The starting design was a 65-residue minibinder of three helices, set against a histidine kinase from the Rhizobium/Agrobacterium group.

Target sequence, possibly a single domain of the kinase: MSLVNRALGTSEFSFTEEPGIFTWDLATDKVYADSALANLFGLDPEETLTGLPVIRYLDRIHPDDKPSVAKAISESVITGNPYRCDYRVFDRSGQIVAVAALGRCFRDEAGNPSQYAGIVFPTNDPVQKDELSAHCNAALKIARSSGLLTTADALEAIVKELAKPMPSDVAQVH

Starting binder: MSAFEEEAEDIEEGDGIFTADDWVEAFLEFLKELRKAGLNGDEEYKQKIFIKVLKKKLKKKKKKQ

Folding the sequences together gives this model.
């Protein structure tokens, strides 16, 4: 059992995903991002930590999603309003990963836009979730027919957890 | 009712003409112009910069046709 599981007070819980976090200095055009965000965008974590121009991130976005992202960020800079935008990125292996981004533009003491900050996290792939659920249900059927009652109870709990909608499972078409 | 209401015609025209890269370029040019203006925080001023960038880019795309 990892130290992380113990600190969170659960012996069977593990974190498999973390949101990526960034700040963007508008005056210098430097985006500073943690390794989670670098991995989501298929960028070098050392470069994202020291700062990259925003175009390096935009180039990782699926072309069909670029117009809506460009408009959403522009509007947020103009108005100061927070935004949420769902889009697809290419990860380091070239695979398409659906993500959700939440962000806003922050102002300095003079009221001028200075930094843009936000989080980006992957949304679940419904096909992978369905496939995992199917395997767990098949194993549950075997466990029940074999009299493995403790195993069946555990598998049933997992199947119920997989069936719950996640906040991002409700699609918002853009 | 947003900052974009006044430029709705320019945005709609851009959606008919601009590629994905054109939208990214328009965004980057908007930020460049905003930086030249000292990152002015006035919303109406920033809207005018964005409209100016869109109109300039639309003009260039039409000339290439």
């Amino acid at each position: 059992m990892s130290l992380v599981n113990r600190a969170l007070g659960t012996s069977e819980f593990s974190f498999t995903e973390e949101p990526g976090i960034f700040t963007w200095d508008l005056a210098t055009d430097k985006v500073y991002a943690d390794s989670a965000l670098a991995n989501l965008f298929g960028l070098d974590p050392e470069e994202t930590l020291t700062g990259l121009p925003v175009i390096r991130y935009l180039d990782r976005i699926h072309p069909d999603d670029k117009p809506s992202v460009a408009k959403a960020i522009s509007e947020s800079v103009i108005t100061g309003n927070p935004y949420r935008c769902d889009y697809r990125v290419f990860d380091r292996s070239g695979q398409i990963v659906a993500v959700a981004a939440l962000g806003r533009c922050f102002r300095d003491e003079a009221g001028n836009p200075s930094q843009y900050a936000g989080i980006v996290f992957p949304t679940n792939d419904p096909v992978q979730k369905d496939e995992l659920s199917a395997h767990c249900n098949a194993a549950l059927k075997i466990a029940r027919s074999s009299g493995l009652l403790t195993t069946a109870d555990a598998l049933e709990a997992i199947v119920k957890e997989l069936a719950k909608p996640m906040p991002s499972d409700v699609a918002q078409v853009h | 009712m947003s900052a974009f209401e006044e430029e709705a015609e320019d945005i709609e025209e851009g959606d008919g003409i601009f590629t994905a890269d054109d939208w990214v370029e328009a965004f980057l040019e908007f930020l460049k112009e905003l930086r030249k203006a000292g990152l002015n925080g006035d919303e109406e001023y920033k809207q005018k910069i964005f409209i100016k960038v869109l109109k300039k880019k639309l003009k260039k795309k039409k000339k290439k046709q």

The binder's second helix made most of the contacts, laying nonpolar side chains along the target's helical stretch from Pro63 to Thr79 and reaching across to its Trp24, Ile55 and Leu58. The first and third helices both met the target's Ile78, while the binder's Asp15 and Asp21 formed salt bridges with target Lys71 and Lys66, respectively. All structures and binding outcomes here were predicted by computation, and none was measured.

## Step 1: K46M

Lys46, in the binder's third helix, rested on target Ile78 and hydrogen-bonded to the backbone of Val77 and Ile78, close to the target's positive Arg107. With methionine there, predicted affinity rose, and this became the current lead. Met46 gave up the hydrogen bonds but packed against target Ile78 and Pro113. Relief of charge repulsion and added nonpolar contact probably outweighed the loss.

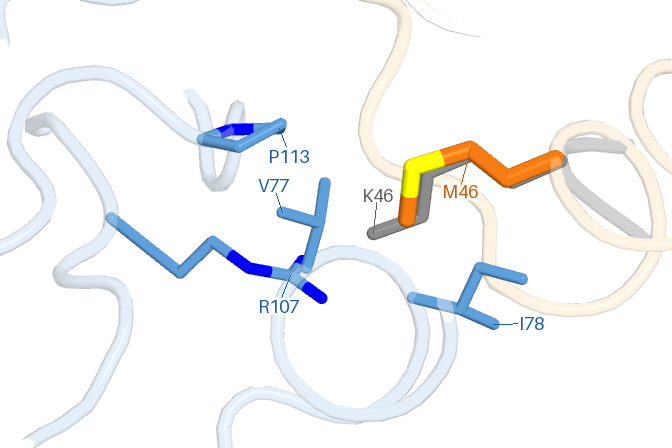
K46M, with the old side chain gray, the new one orange, and target Val77, Ile78, Arg107 and Pro113 blue. Dashes in these pictures mark polar contacts in a single prediction; the description keeps to bonds found in a majority of the models.

## Step 2: F27L

Leucine replaced the second helix's Phe27, whose ring touched target Trp24, Leu58, Ala70, Ile73 and Ser74. By the model, the design was more likely to bind, and the replacement was kept. Leu27 touched only Ala70, Ile73 and Ser74, while binder Phe30 recovered a contact with target Val77 lost in the previous step. The smaller side chain may have let the helix settle more comfortably.

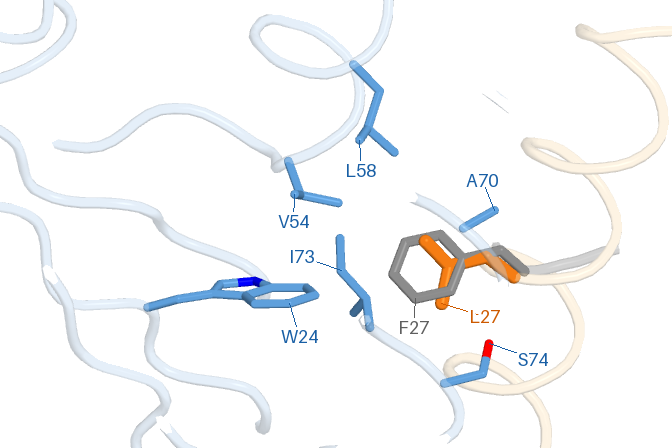
F27L among target Trp24, Leu58, Ala70, Ile73 and Ser74.

## Step 3: D15R

Asp15, the first helix's salt-bridge partner for target Lys71, became arginine. Predicted affinity fell sharply, and aspartate stayed. Arg15 put a positive charge beside that lysine, so the likely cause was an attraction turned into a repulsion.

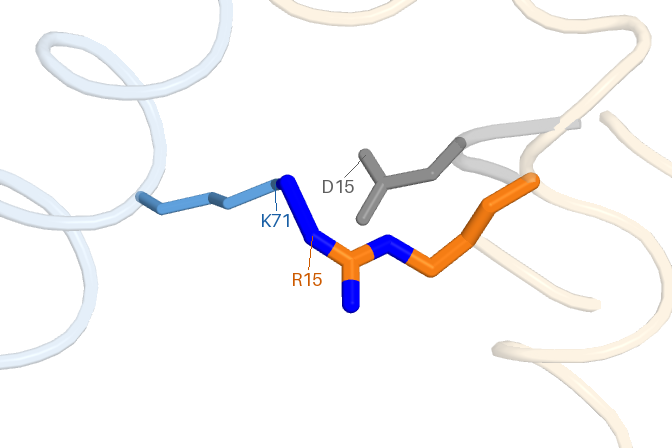
D15R beside target Lys71.

## Step 4: M46E

In the current lead, Met46 lay against target Val77, Ile78 and Pro113. Replacing it with glutamate made binding far less likely, by the model, and methionine was retained. No reliable pose emerged. Although target Arg107 was nearby, this patch was largely nonpolar, and it apparently suited methionine better than a charge of either sign.

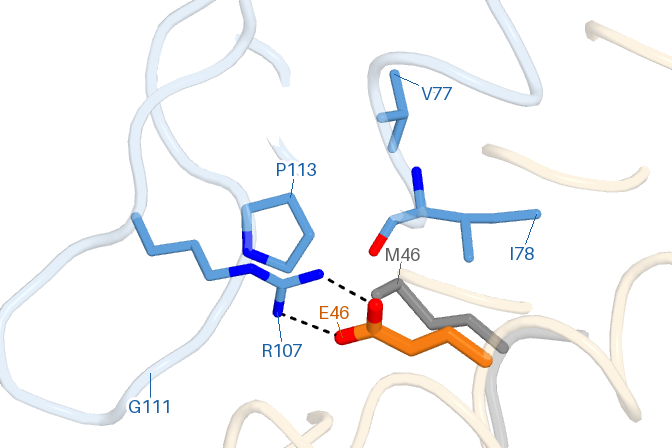
M46E near target Val77, Ile78, Arg107 and Pro113.

## Step 5: A20L

Ala20, early in the binder's second helix, sat against target Pro63 and Lys66 and was enlarged to leucine. Predicted affinity dropped steeply, so the replacement was discarded. The binder could no longer be placed with confidence. Presumably the helices approached closely enough here to admit a methyl group but not leucine's bulk.

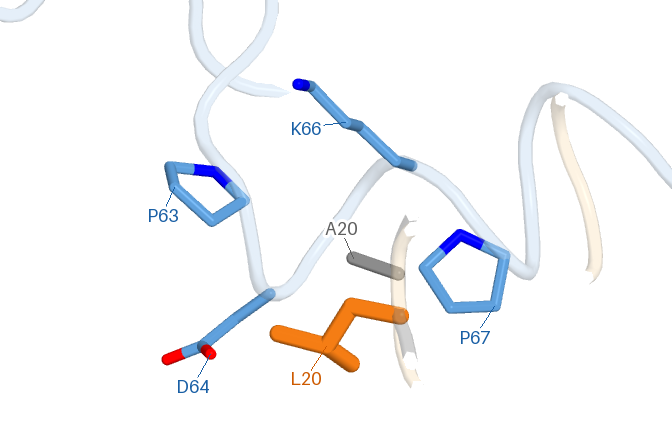
A20L with target Pro63, Asp64, Lys66 and Pro67.

## Step 6: L31M

Farther along that helix, Leu31 contacted target Trp24 and Val77. Methionine in its place left predicted affinity about level, and leucine stayed. Met31 held both contacts and also reached target Leu26. Either nonpolar side chain seemed adequate, and the added contact brought no evident benefit.

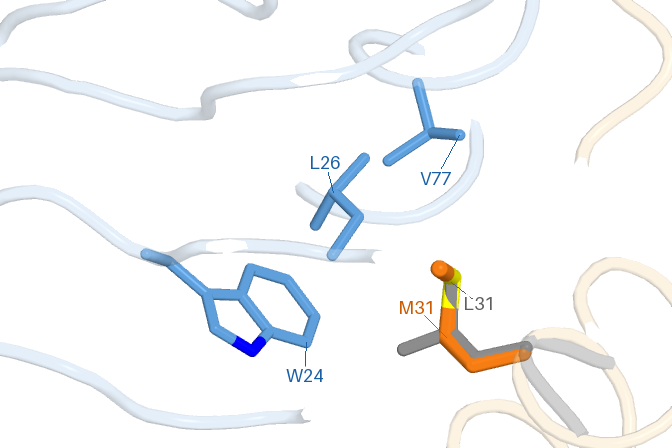
L31M beside target Trp24, Leu26 and Val77.

## Step 7: W23D

The binder's Trp23, which lay across target Pro67 and Lys71, was changed to aspartate. The model judged this variant much less likely to bind, and it was dropped. It had no dependable pose. An acid might in principle pair with the lysine, but it probably could not replace a broad ring covering the proline and the lysine's hydrocarbon stem.

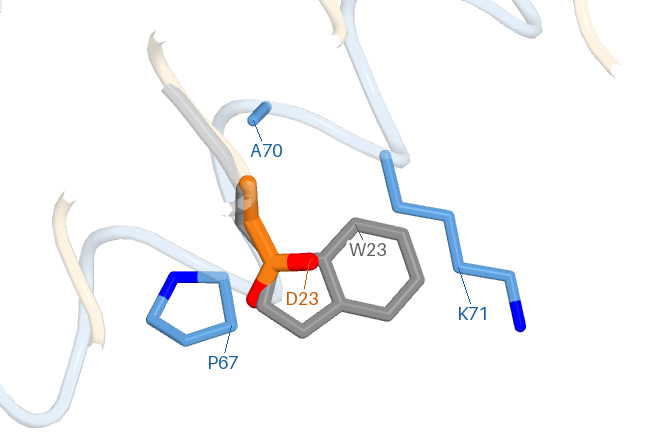
W23D with target Pro67, Ala70 and Lys71.

## Step 8: W23I

Isoleucine was next tried in place of the same tryptophan, over target Pro67 and Lys71. Predicted affinity again fell a long way, leaving the current lead unchanged. No convincing bound arrangement was found. Nonpolar character alone thus seemed insufficient, which pointed to the size and flatness of the indole ring.

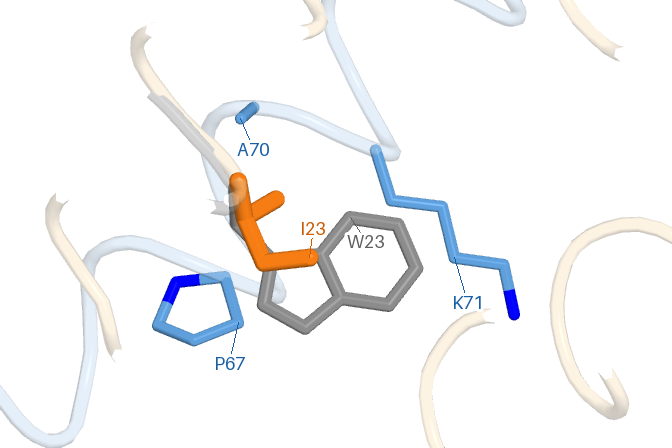
W23I with target Pro67, Ala70 and Lys71.

## Step 9: D15E

Binder Asp15, still paired with target Lys71, was lengthened to glutamate. Binding became less likely, by the model, and the replacement was not kept. Yet Glu15 preserved the salt bridge and also leaned on the lysine, and binder Ala20 gained contact with target Pro67. These contacts did not explain the decline, though the shorter acid may have made the pair with less conformational cost.

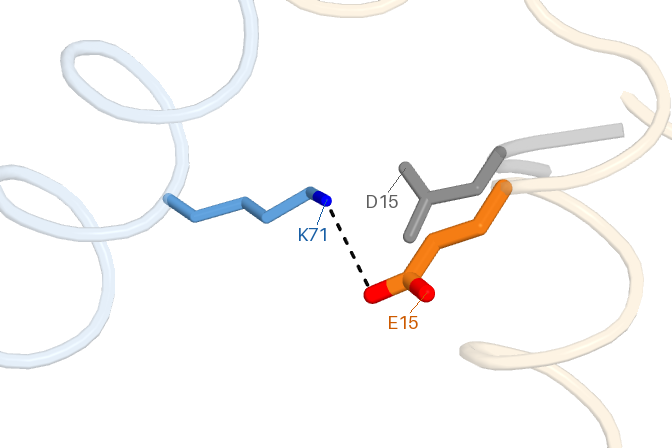
D15E beside target Lys71.

## Step 10: E43I

Glu43, in the binder's third helix, rested against target Ile78 and Thr79. With isoleucine there, predicted affinity was essentially unchanged, so glutamate remained. Ile43 only grazed target Ile78 and Arg107, and binder Met46 lost touch with target Val77. The glutamate's contacts therefore looked dispensable.

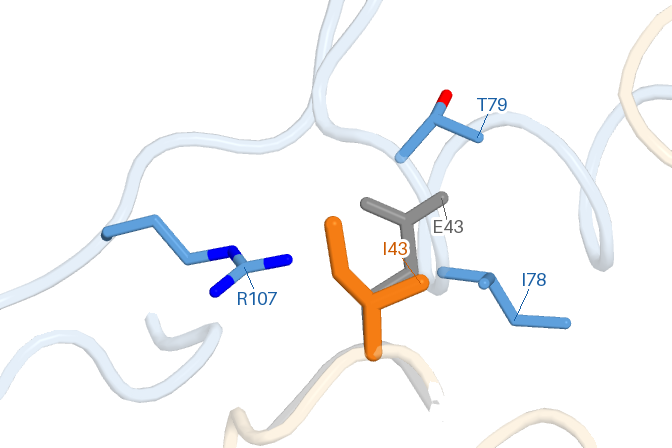
E43I near target Ile78, Thr79 and Arg107.

## Step 11: W23E

Glutamate replaced binder Trp23, removing the ring from target Pro67 and Lys71. The result was a large fall in predicted affinity, and tryptophan was retained. The model could not settle on a pose. A longer acid did not recover what aspartate and isoleucine had lost, consistent with a need for the ring's wide surface.

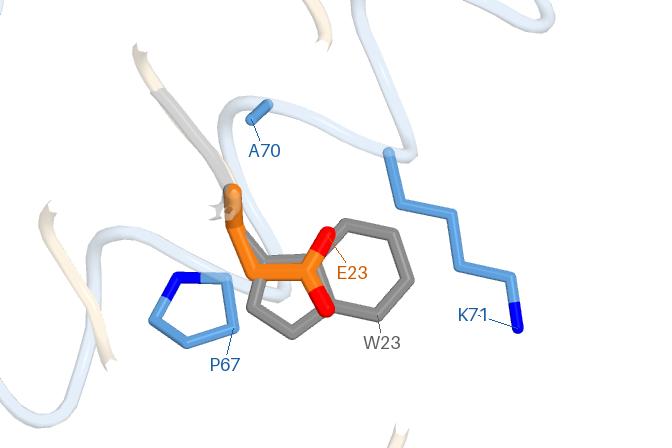
W23E with target Pro67, Ala70 and Lys71.

## Step 12: F30K

The second helix's Phe30 covered target Ser74, Val77 and Ile78 and was exchanged for lysine. By the model, this design was far less likely to bind, and it was set aside. Its placement on the target was uncertain. The replacement probably both removed aromatic packing and brought a charge onto a mostly hydrophobic surface.

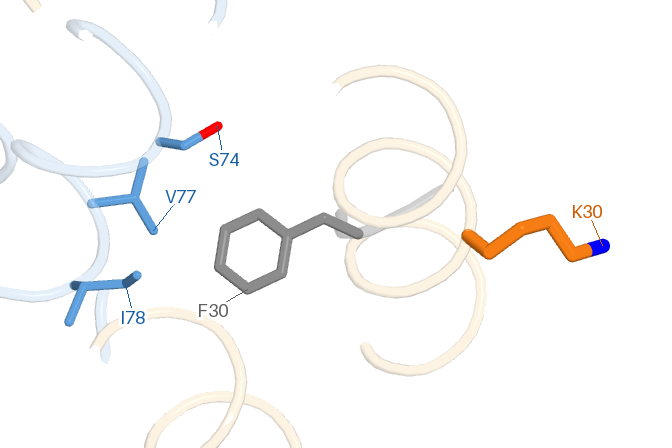
F30K, with the variant laid onto the earlier design's pose, beside target Ser74, Val77 and Ile78.

## Step 13: F50R

Phe50, in the third helix, touched only target Ser74 in the current lead. When it became arginine, predicted affinity rose, and the replacement was carried forward. Arg50 lay against both Ser74 and Ile78 of the target, and binder Ala20 picked up target Pro67. Arginine may have offered a stem for packing and a tip better suited to solvent. Target Glu75 was nearby, but no salt bridge to it appeared in this design.

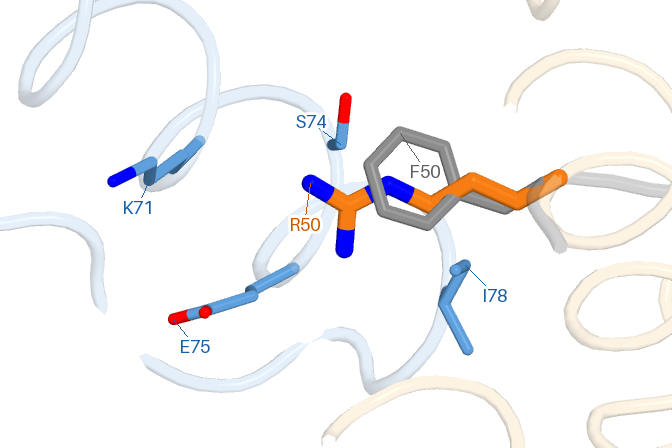
F50R with target Lys71, Ser74, Glu75 and Ile78.

## Step 14: A8L

Ala8, in the binder's first helix, had no consistent contact with the target. Leucine there lowered predicted affinity and was rejected. Leu8 found no steady partner either, but binder Ile11, Ala20 and Glu43 lost their respective contacts with target Lys71, Pro67 and Thr79. Binder Arg50 did gain a salt bridge to target Glu75. The extra bulk may have acted indirectly, altering how the helices sat.

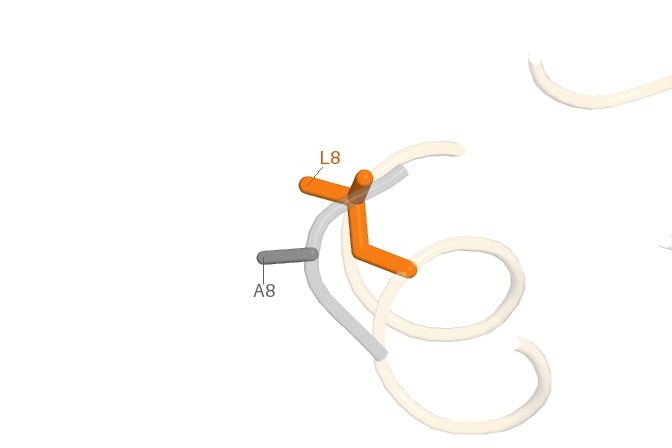
A8L, with the old binder laid onto the new pose and no target residue close enough to draw.

## Step 15: Q47F

The third helix's Gln47, which leaned on target Ile78, was replaced by phenylalanine. Modelled binding became much less likely, and glutamine stayed. Phe47 made no lasting target contact, and the pose shifted. Target Lys71 lost both its packing with binder Ile11 and its salt bridge to Asp15, while binder Ala20 left target Pro63. The ring probably could not be accommodated in the original arrangement.

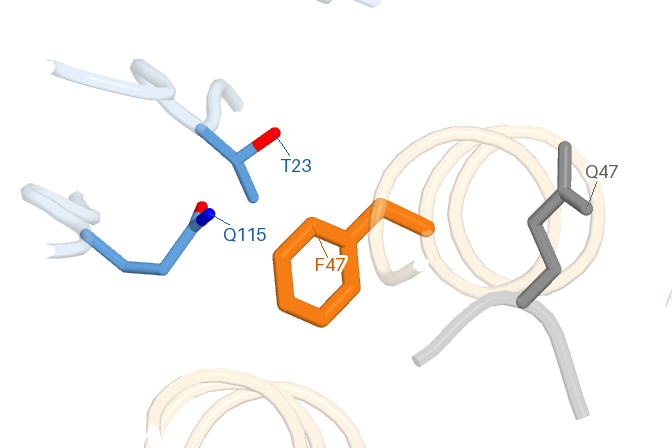
Q47F, with the old binder laid onto the new pose and target Thr23 and Gln115 drawn.

## Step 16: F4Y

Binder Phe4 had touched the target in the starting design but no longer did so steadily. Changing it to tyrosine made no appreciable difference to predicted affinity, and the current lead stood. Tyr4 also lacked a stable contact, so its hydroxyl presumably had little to offer the interface.

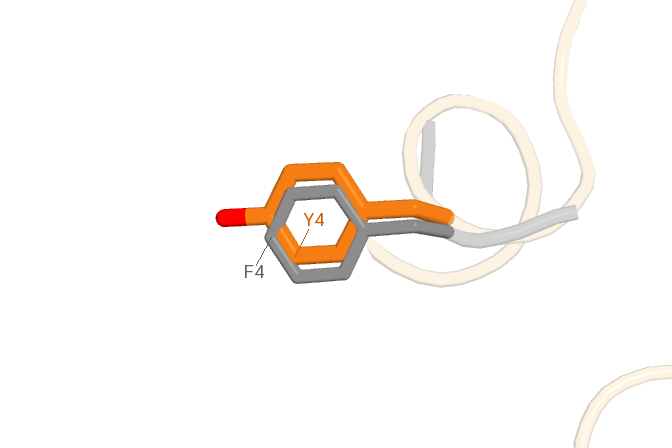
F4Y, with no target residue close enough to draw.

## Step 17: E9K

Glu9, a first-helix residue with no regular partner on the target, was switched to lysine. The model found the variant about as likely to bind, and it was not adopted. Lys9 likewise made no steady contact, which probably explained why this charge reversal mattered so much less than D15R.

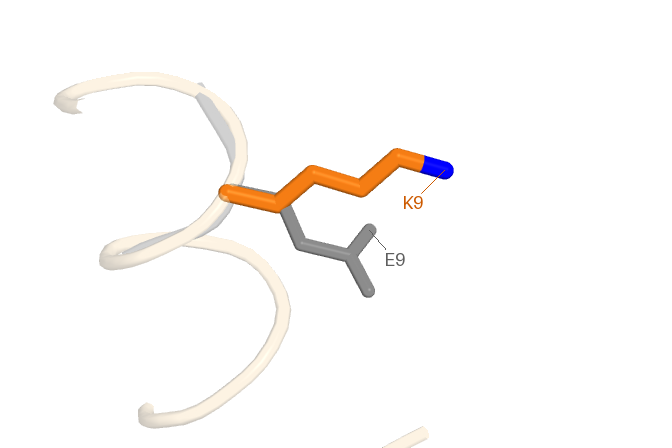
E9K, with no target residue close enough to draw.

## The best design and what the target favored

The best design came from step 13 and combined K46M, F27L and F50R. By the model, it was far more likely to bind than the starting design, and its interface was predicted with confidence.

Final binder: MSAFEEEAEDIEEGDGIFTADDWVEALLEFLKELRKAGLNGDEEYMQKIRIKVLKKKLKKKKKKQ

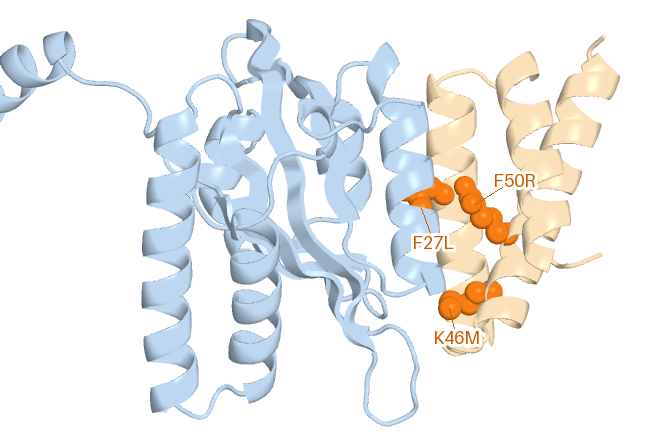
The whole final complex, with the target pale blue, the binder pale orange, and side chains that differ from the start as orange spheres.

The predictions favored a largely nonpolar second helix with side chains sized to their sites: small Ala20 near target Pro63, broad Trp23 over target Pro67 and Lys71, leucine rather than phenylalanine at binder position 27, and Phe30 against target Val77 and Ile78. Binder position 31 accepted leucine or methionine.

Around that core, they favored an acid facing target Lys71, with aspartate preferred at binder position 15. The final design also paired its Asp21 and Arg35 with target Lys66 and Asp29, though neither binder position was varied. In the third helix, the preferred residues around target Ile78 were uncharged Met46, Gln47 and Arg50. Binder positions 4, 9 and 43 tolerated the replacements tried.

The predictions argued against a positive charge facing target Lys71, charged side chains at binder positions 30 and 46, loss of the binder's Trp23 ring, and added bulk at its positions 8, 20 and 47.